The surface this binder covers on the Vibrio 8-oxo-dGTP diphosphatase is a largely hydrophobic stretch of β-sheet, bordered by loops and by helices that carry more polar side chains. Every structure and binding effect here is computed, and however reasonable they look, none has been measured.

The target sequence is: MPPVHPCVSFLFIDQDKVLLEQRSKEKSCDPDMVAIPGGHMETGESQTETLLREIREELGVDALTYHYLCSLYHPTSELQLLHYYVVTQWQGEIQSHEADTVFWSKVTDFAPATEADKTALKELLRLQAEGLF

The starting minibinder, 69 residues long, is: SKKEIRELISEIIKRIEELIEELEENGGDSEEIKEMIEFLWDFLKYLILKYRVAVPSPEHPNAKLNDNN

Predicted starting complex, target first:
Amino acid sequence: MPPVHPCVSFLFIDQDKVLLEQRSKEKSCDPDMVAIPGGHMETGESQTETLLREIREELGVDALTYHYLCSLYHPTSELQLLHYYVVTQWQGEIQSHEADTVFWSKVTDFAPATEADKTALKELLRLQAEGLF
Amino acid sequence: SKKEIRELISEIIKRIEELIEELEENGGDSEEIKEMIEFLWDFLKYLILKYRVAVPSPEHPNAKLNDNN
Repeated sequence: MPPVHPCVSFLFIDQDKVLLEQRSKEKSCDPDMVAIPGGHMETGESQTETLLREIREELGVDALTYHYLCSLYHPTSELQLLHYYVVTQWQGEIQSHEADTVFWSKVTDFAPATEADKTALKELLRLQAEGLF
Repeated sequence: SKKEIRELISEIIKRIEELIEELEENGGDSEEIKEMIEFLWDFLKYLILKYRVAVPSPEHPNAKLNDNN
């Protein structure tokens, strides 16, 4: 069994806000936490294939414009490798199919619970300051 | 440096993978291998949580890393 579990996380952005989820208390990883939504890569998927599948599964929308942000390790009961993508355009009405709820939060509130997600938000702000998003 | 920490993290992960394979070849029966895996895992988590360095992705070989943060 490999020790590293690749995942994709996605940052939906609307101006100075990012879409976050309130994870269920029943989740095996990071239960009852505010988090950036995402999911595990399946065997044979590219990061982009995972990104589009997970967005549709969790939020019920189709991503139209997205950009790679960074990759970070997140140690839980397993070592996750989180590939973060910024999503700036999508088609459809955002829903919450897996998390208890989803909500918009100011990026600068650093609301996600995990250090990996907070680091991803710092990187987003750095690149926004450089004019890239 | 964050570059040195990133390289160390990569080497520890590689070493853990090698030890897991060695353990499986021995039918899971080596307490010494299990203890080394546990030590390396704890050290790996410490480095990740302390330094929070970005890692390279093969799908994005030209992406900038957070070496200057």

Two binder helices lie against the target's N-terminus and its Tyr73, Pro75 and Leu79. A long loop follows, in which the binder's Val55 pairs backbone to backbone with target Ser71, and its Ser57, Glu59 and His60 converge on target Gln47. This design is the first reference, and any design that improves on the reference takes over that role.

Phenylalanine in place of His60, with lysine in place of Asn69, is expected to reduce affinity. The histidine hydrogen-bonds to target Gln47 and Tyr85; phenylalanine keeps the packing against target Tyr68 and Tyr85 but can make neither bond. At the binder's C-terminus, lysine gives up a glancing contact with target Glu123 and Arg126. The lost bonds seem the likelier cause, though the two replacements are not separated.

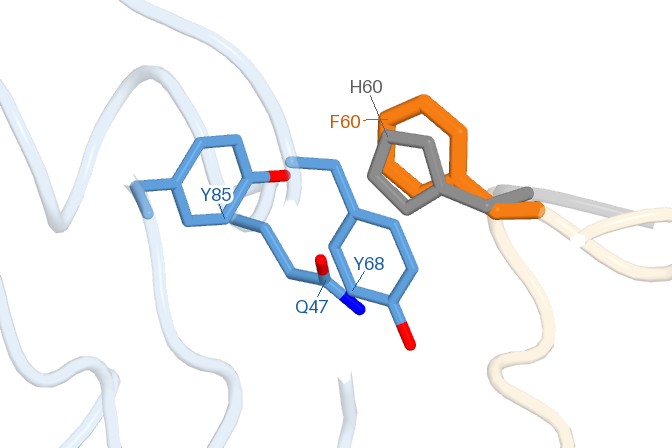
Phenylalanine in place of His60 beside target Gln47, Tyr68 and Tyr85, with the old side chain gray, the new one orange and target residues blue. Dashes in these pictures mark polar contacts in a single prediction; only those that persist from model to model count as bonds in the text.

With arginine in place of Glu59, the design is far less likely to bind, by the model. This loop glutamate rests against target Ser46 and Gln47 and hydrogen-bonds to the latter's backbone. That is the start of a helix, where exposed amides generally welcome negative charge, so a cation is plausibly a poor match. The arginine design cannot be placed reliably.

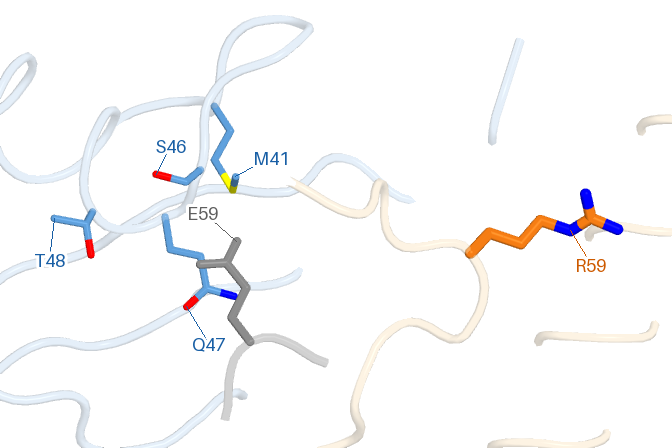
Arginine in place of Glu59, laid onto the reference pose near target Ser46, Gln47 and Thr48.

Asparagine in place of His60 is expected to enhance affinity. Its amide keeps the hydrogen bonds to target Gln47 and Tyr85 and the contact with target Tyr68, giving up only the packing on Tyr85. Binder Val55 also gains contact with target Leu72, so perhaps the smaller side chain lets the loop settle better. This design becomes the reference.

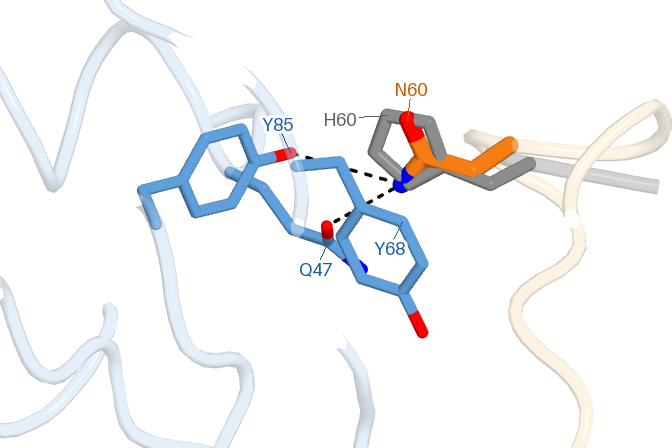
Asparagine in place of His60, with target Gln47, Tyr68 and Tyr85.

Glutamate in place of Leu44, in the second helix, is expected to hurt badly. The leucine only grazes target Leu79, so direct contact hardly explains why no dependable complex emerges. A charge here may disturb the binder's own hydrophobic packing.

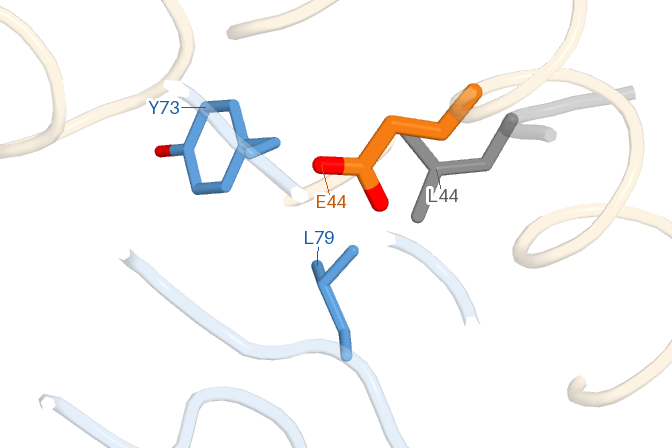
Glutamate in place of Leu44, superimposed on the reference pose by target Tyr73 and Leu79.

Aspartate in place of Glu59 leaves predicted affinity about the same. The shorter acid loses contact with target Ser46 but still touches target Gln47 and bonds to its backbone, suggesting that the carboxylate matters more than its reach. The reference keeps glutamate.

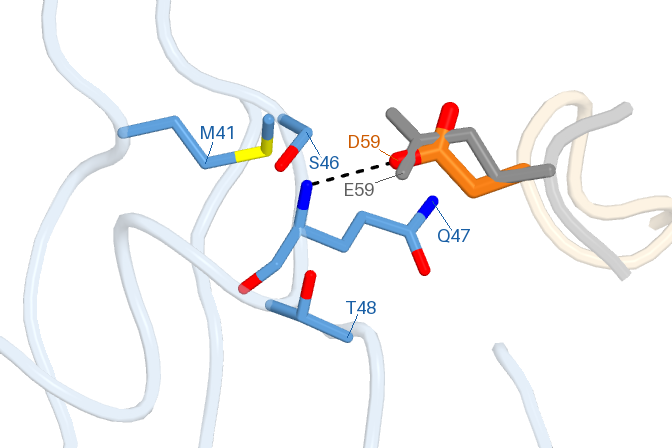
Aspartate in place of Glu59, near target Ser46, Gln47 and Thr48.

Tryptophan in place of Ile48 and tyrosine in place of Arg52 together make binding much less likely, by the model. In the reference, the second helix sets Ile48 against target Tyr73 and Pro75, while Arg52, in the loop just beyond, bonds to the backbone of that tyrosine and lies on target Glu115 and Ala116. Two large rings may crowd this corner, but without a trustworthy pose neither can be singled out.

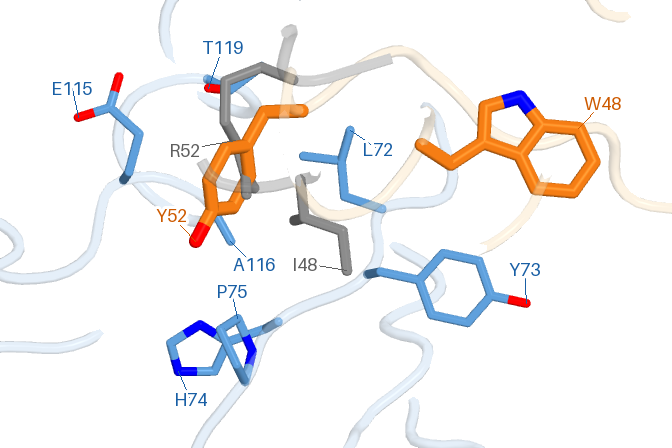
Tryptophan in place of Ile48 and tyrosine in place of Arg52, among target Tyr73, Pro75, Glu115 and Ala116.

A design with tyrosine in place of Ile48 and glutamine in place of Glu59 is expected to reduce affinity sharply. Its placement is uncertain too. Either the added bulk against target Tyr73 and Pro75 or the loss of charge beside target Gln47 could be responsible.

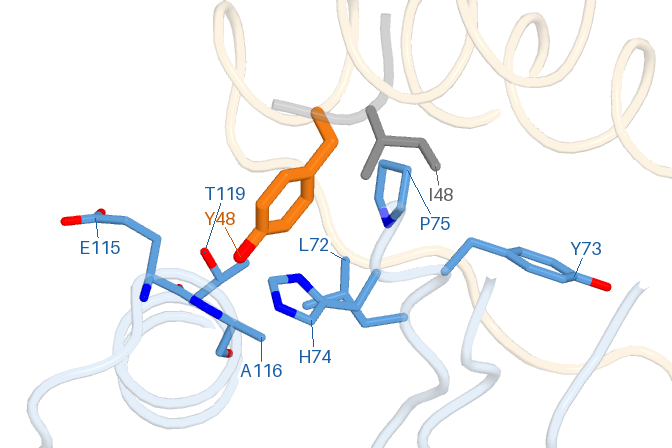
Tyrosine in place of Ile48, with target Tyr73, His74 and Pro75.

Tyrosine in place of Ser57, paired with phenylalanine in place of Asn60, is expected to hurt greatly. Both original loop residues hydrogen-bond to target Gln47 and sit against target Tyr68. Aromatic rings probably cannot reproduce that compact polar arrangement, and the model finds no convincing way to seat them.

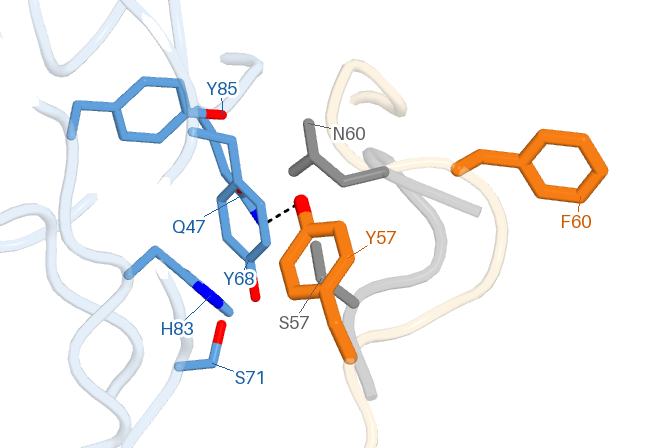
Tyrosine in place of Ser57 and phenylalanine in place of Asn60, around target Gln47, Tyr68 and Tyr85.

Alanine in place of Ser10 and methionine in place of Arg52 are expected to enhance affinity greatly. Methionine gives up the bond to the backbone of target Tyr73, keeps contact with target Glu115 and Ala116, and adds Leu72 and Thr119. A flexible, nonpolar chain seems to suit this niche between strand and helix. Position 10 has no lasting target contact either way, but alanine may stabilize the first helix, so the credit cannot be divided. Both replacements pass into the new reference.

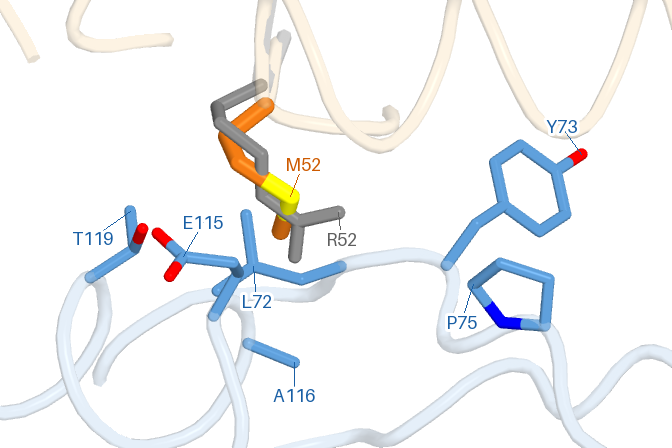
Methionine in place of Arg52, amid target Leu72, Glu115, Ala116 and Thr119.

Threonine in place of Ser57, with valine in place of Glu59, leaves the design far less likely to bind, by the model. The binder shifts: neither new residue holds target Gln47, and valine merely brushes target Tyr68. Binder Asn60 lets go of both, and Val55 loses target Leu72. The two β-branched side chains may distort a loop whose contacts depend on one another.

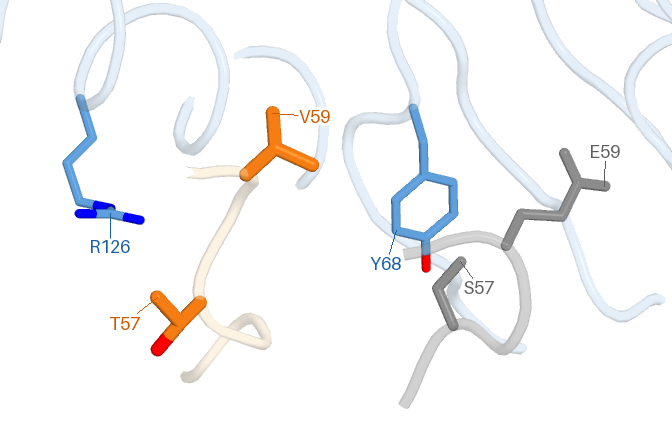
Threonine in place of Ser57 and valine in place of Glu59, with the old binder laid onto the new pose and target Tyr68 and Arg126 drawn.

Glutamate in place of Met36 is expected neither to help nor to hurt. Neither side chain engages the target steadily from this spot on the second helix. Binder Glu24 picks up a bond to the backbone of target Met1 without evident benefit, and the reference stands.

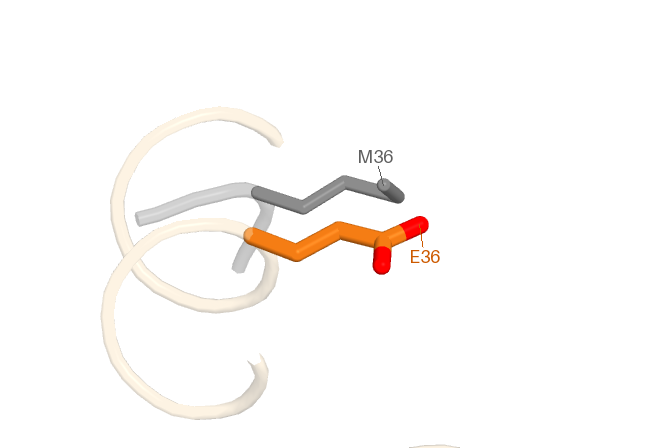
Glutamate in place of Met36, with no target residue near enough to draw.

On the current reference, arginine in place of Glu59 is expected to reduce affinity severely. This time there is a pose to inspect: arginine finds no stable partner, binder Ser57 and Asn60 lose their bonds to target Gln47, and Asn60 leaves target Tyr68. New contacts, including bonds from binder Pro61 and Asn62 to target Gln47 and Thr48 respectively, do not compensate. This again suggests a site that prefers an acid.

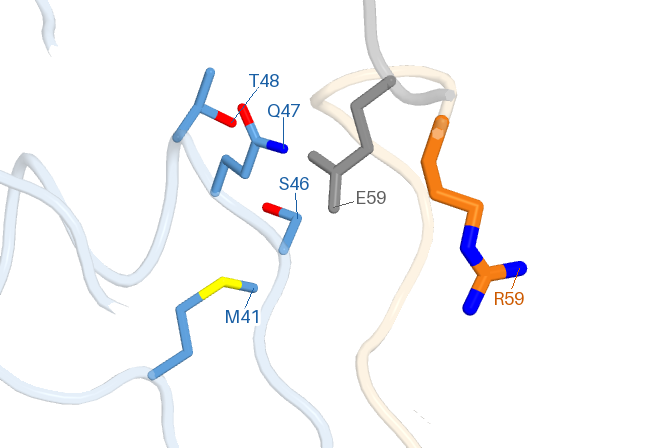
Arginine in place of Glu59, beside target Met41, Ser46, Gln47 and Thr48.

Phenylalanine in place of Met52 and tyrosine in place of Glu59 make for a design much less likely to bind, by the model. No reliable complex results. One replacement puts a rigid ring by target Leu72 and Ala116, the other removes the acid at target Gln47, and either might suffice.

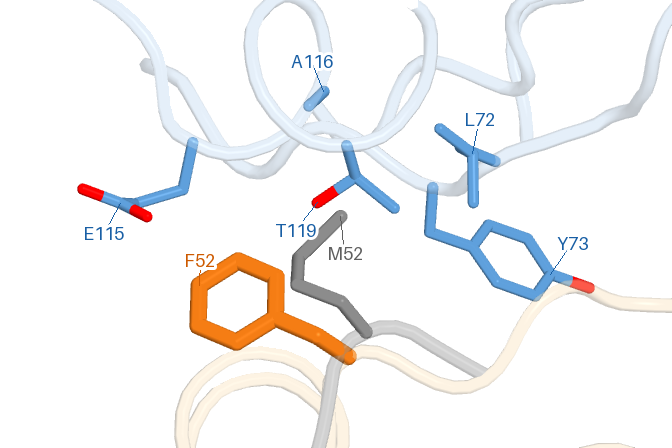
Phenylalanine in place of Met52, with target Leu72, Glu115, Ala116 and Thr119.

Threonine in place of Leu49, on the second helix, is expected to hurt. Leucine spans target Pro75 and Glu115, whereas the shorter, more polar threonine scarcely reaches either. Lost packing is the natural explanation.

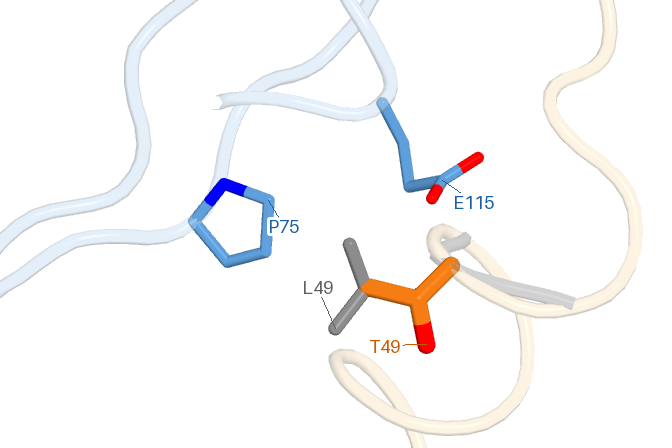
Threonine in place of Leu49, by target Pro75 and Glu115.

With valine in place of both Lys45 and Ile48, the design is about as likely to bind as the reference, by the model. Both helical positions still touch target Pro75, and position 48 keeps target Tyr73. Modest aliphatic surface appears to be enough here, but neither replacement is carried forward.

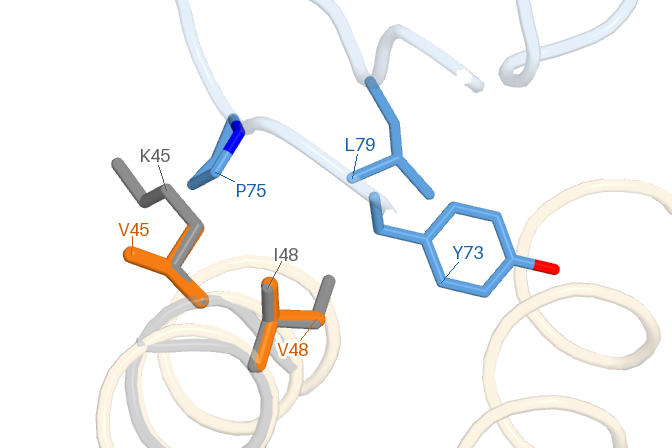
Valine in place of Lys45 and Ile48, near target Tyr73, Pro75 and Leu79.

Tyrosine in place of Met52, combined with threonine in place of Ser57, is expected to reduce affinity by a wide margin. Tyrosine bonds to the backbones of target Tyr73 and Ala116 but loses Thr119. Threonine drops the bond to target Gln47, as do binder Glu59 and Asn60, while binder Leu65 finds target Cys70 and Glu123. Both designs containing Thr57 lose these bonds, which casts suspicion on its extra methyl group without isolating it.

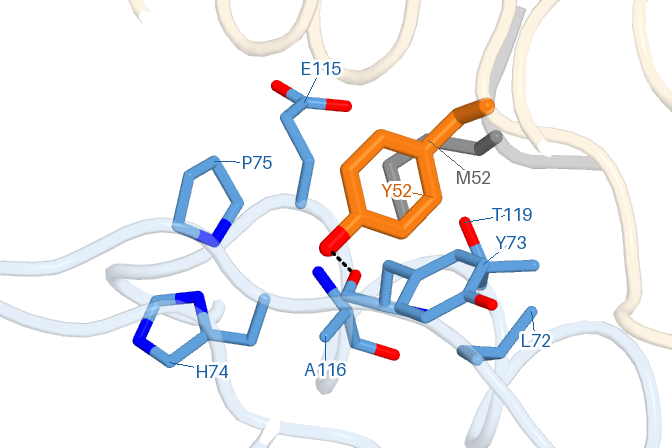
Tyrosine in place of Met52, among target Leu72, Tyr73, Ala116 and Thr119.

Tyrosine in place of Ala54 brings no clear change in expected affinity. The loop alanine only skims target Ser71 and Leu72; tyrosine lies against target Cys70, Leu72 and Thr119 and bonds to Glu123, and binder Trp41 gains target Pro75. The contacts do not explain why this yields nothing, and alanine stays.

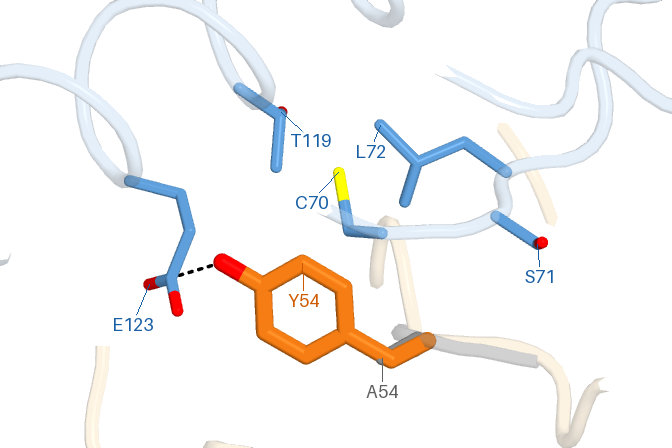
Tyrosine in place of Ala54, with target Cys70, Leu72, Thr119 and Glu123.

The best design overall carries alanine in place of Ser10, methionine in place of Arg52 and asparagine in place of His60. Its interface is confidently predicted, and by the model it is far more likely to bind than the starting design.

Its sequence is: SKKEIRELIAEIIKRIEELIEELEENGGDSEEIKEMIEFLWDFLKYLILKYMVAVPSPENPNAKLNDNN

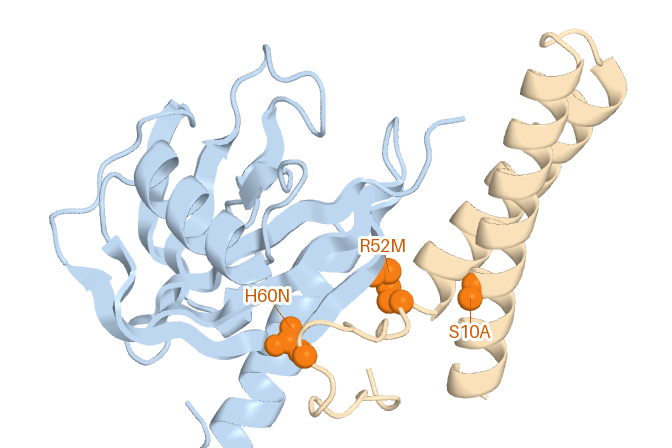
The final complex, with the target pale blue, the binder pale orange and side chains that differ from the start as orange spheres.

The predictions favor a binder that covers target Tyr73, Pro75 and Leu79 with nonpolar helical side chains, here Ile9, Ile13, Trp41, Ile48 and Leu49. Valine is tolerated at binder positions 45 and 48, while 49 does better with leucine's reach. In the loop, they favor Val55 paired with target Ser71 and a flexible hydrophobe such as methionine at 52, between target Leu72 and Thr119. Around target Gln47 they favor serine at 57, an acid of either length at 59 and asparagine at 60.

They argue against arginine at binder position 59, glutamate at 44 and anything that undoes the hydrogen bonds to target Gln47. Phenylalanine, tyrosine or tryptophan fares poorly wherever tried at 48, 52, 57, 59 or 60, though always alongside a second replacement, and extra contacts alone do not guarantee better predicted affinity.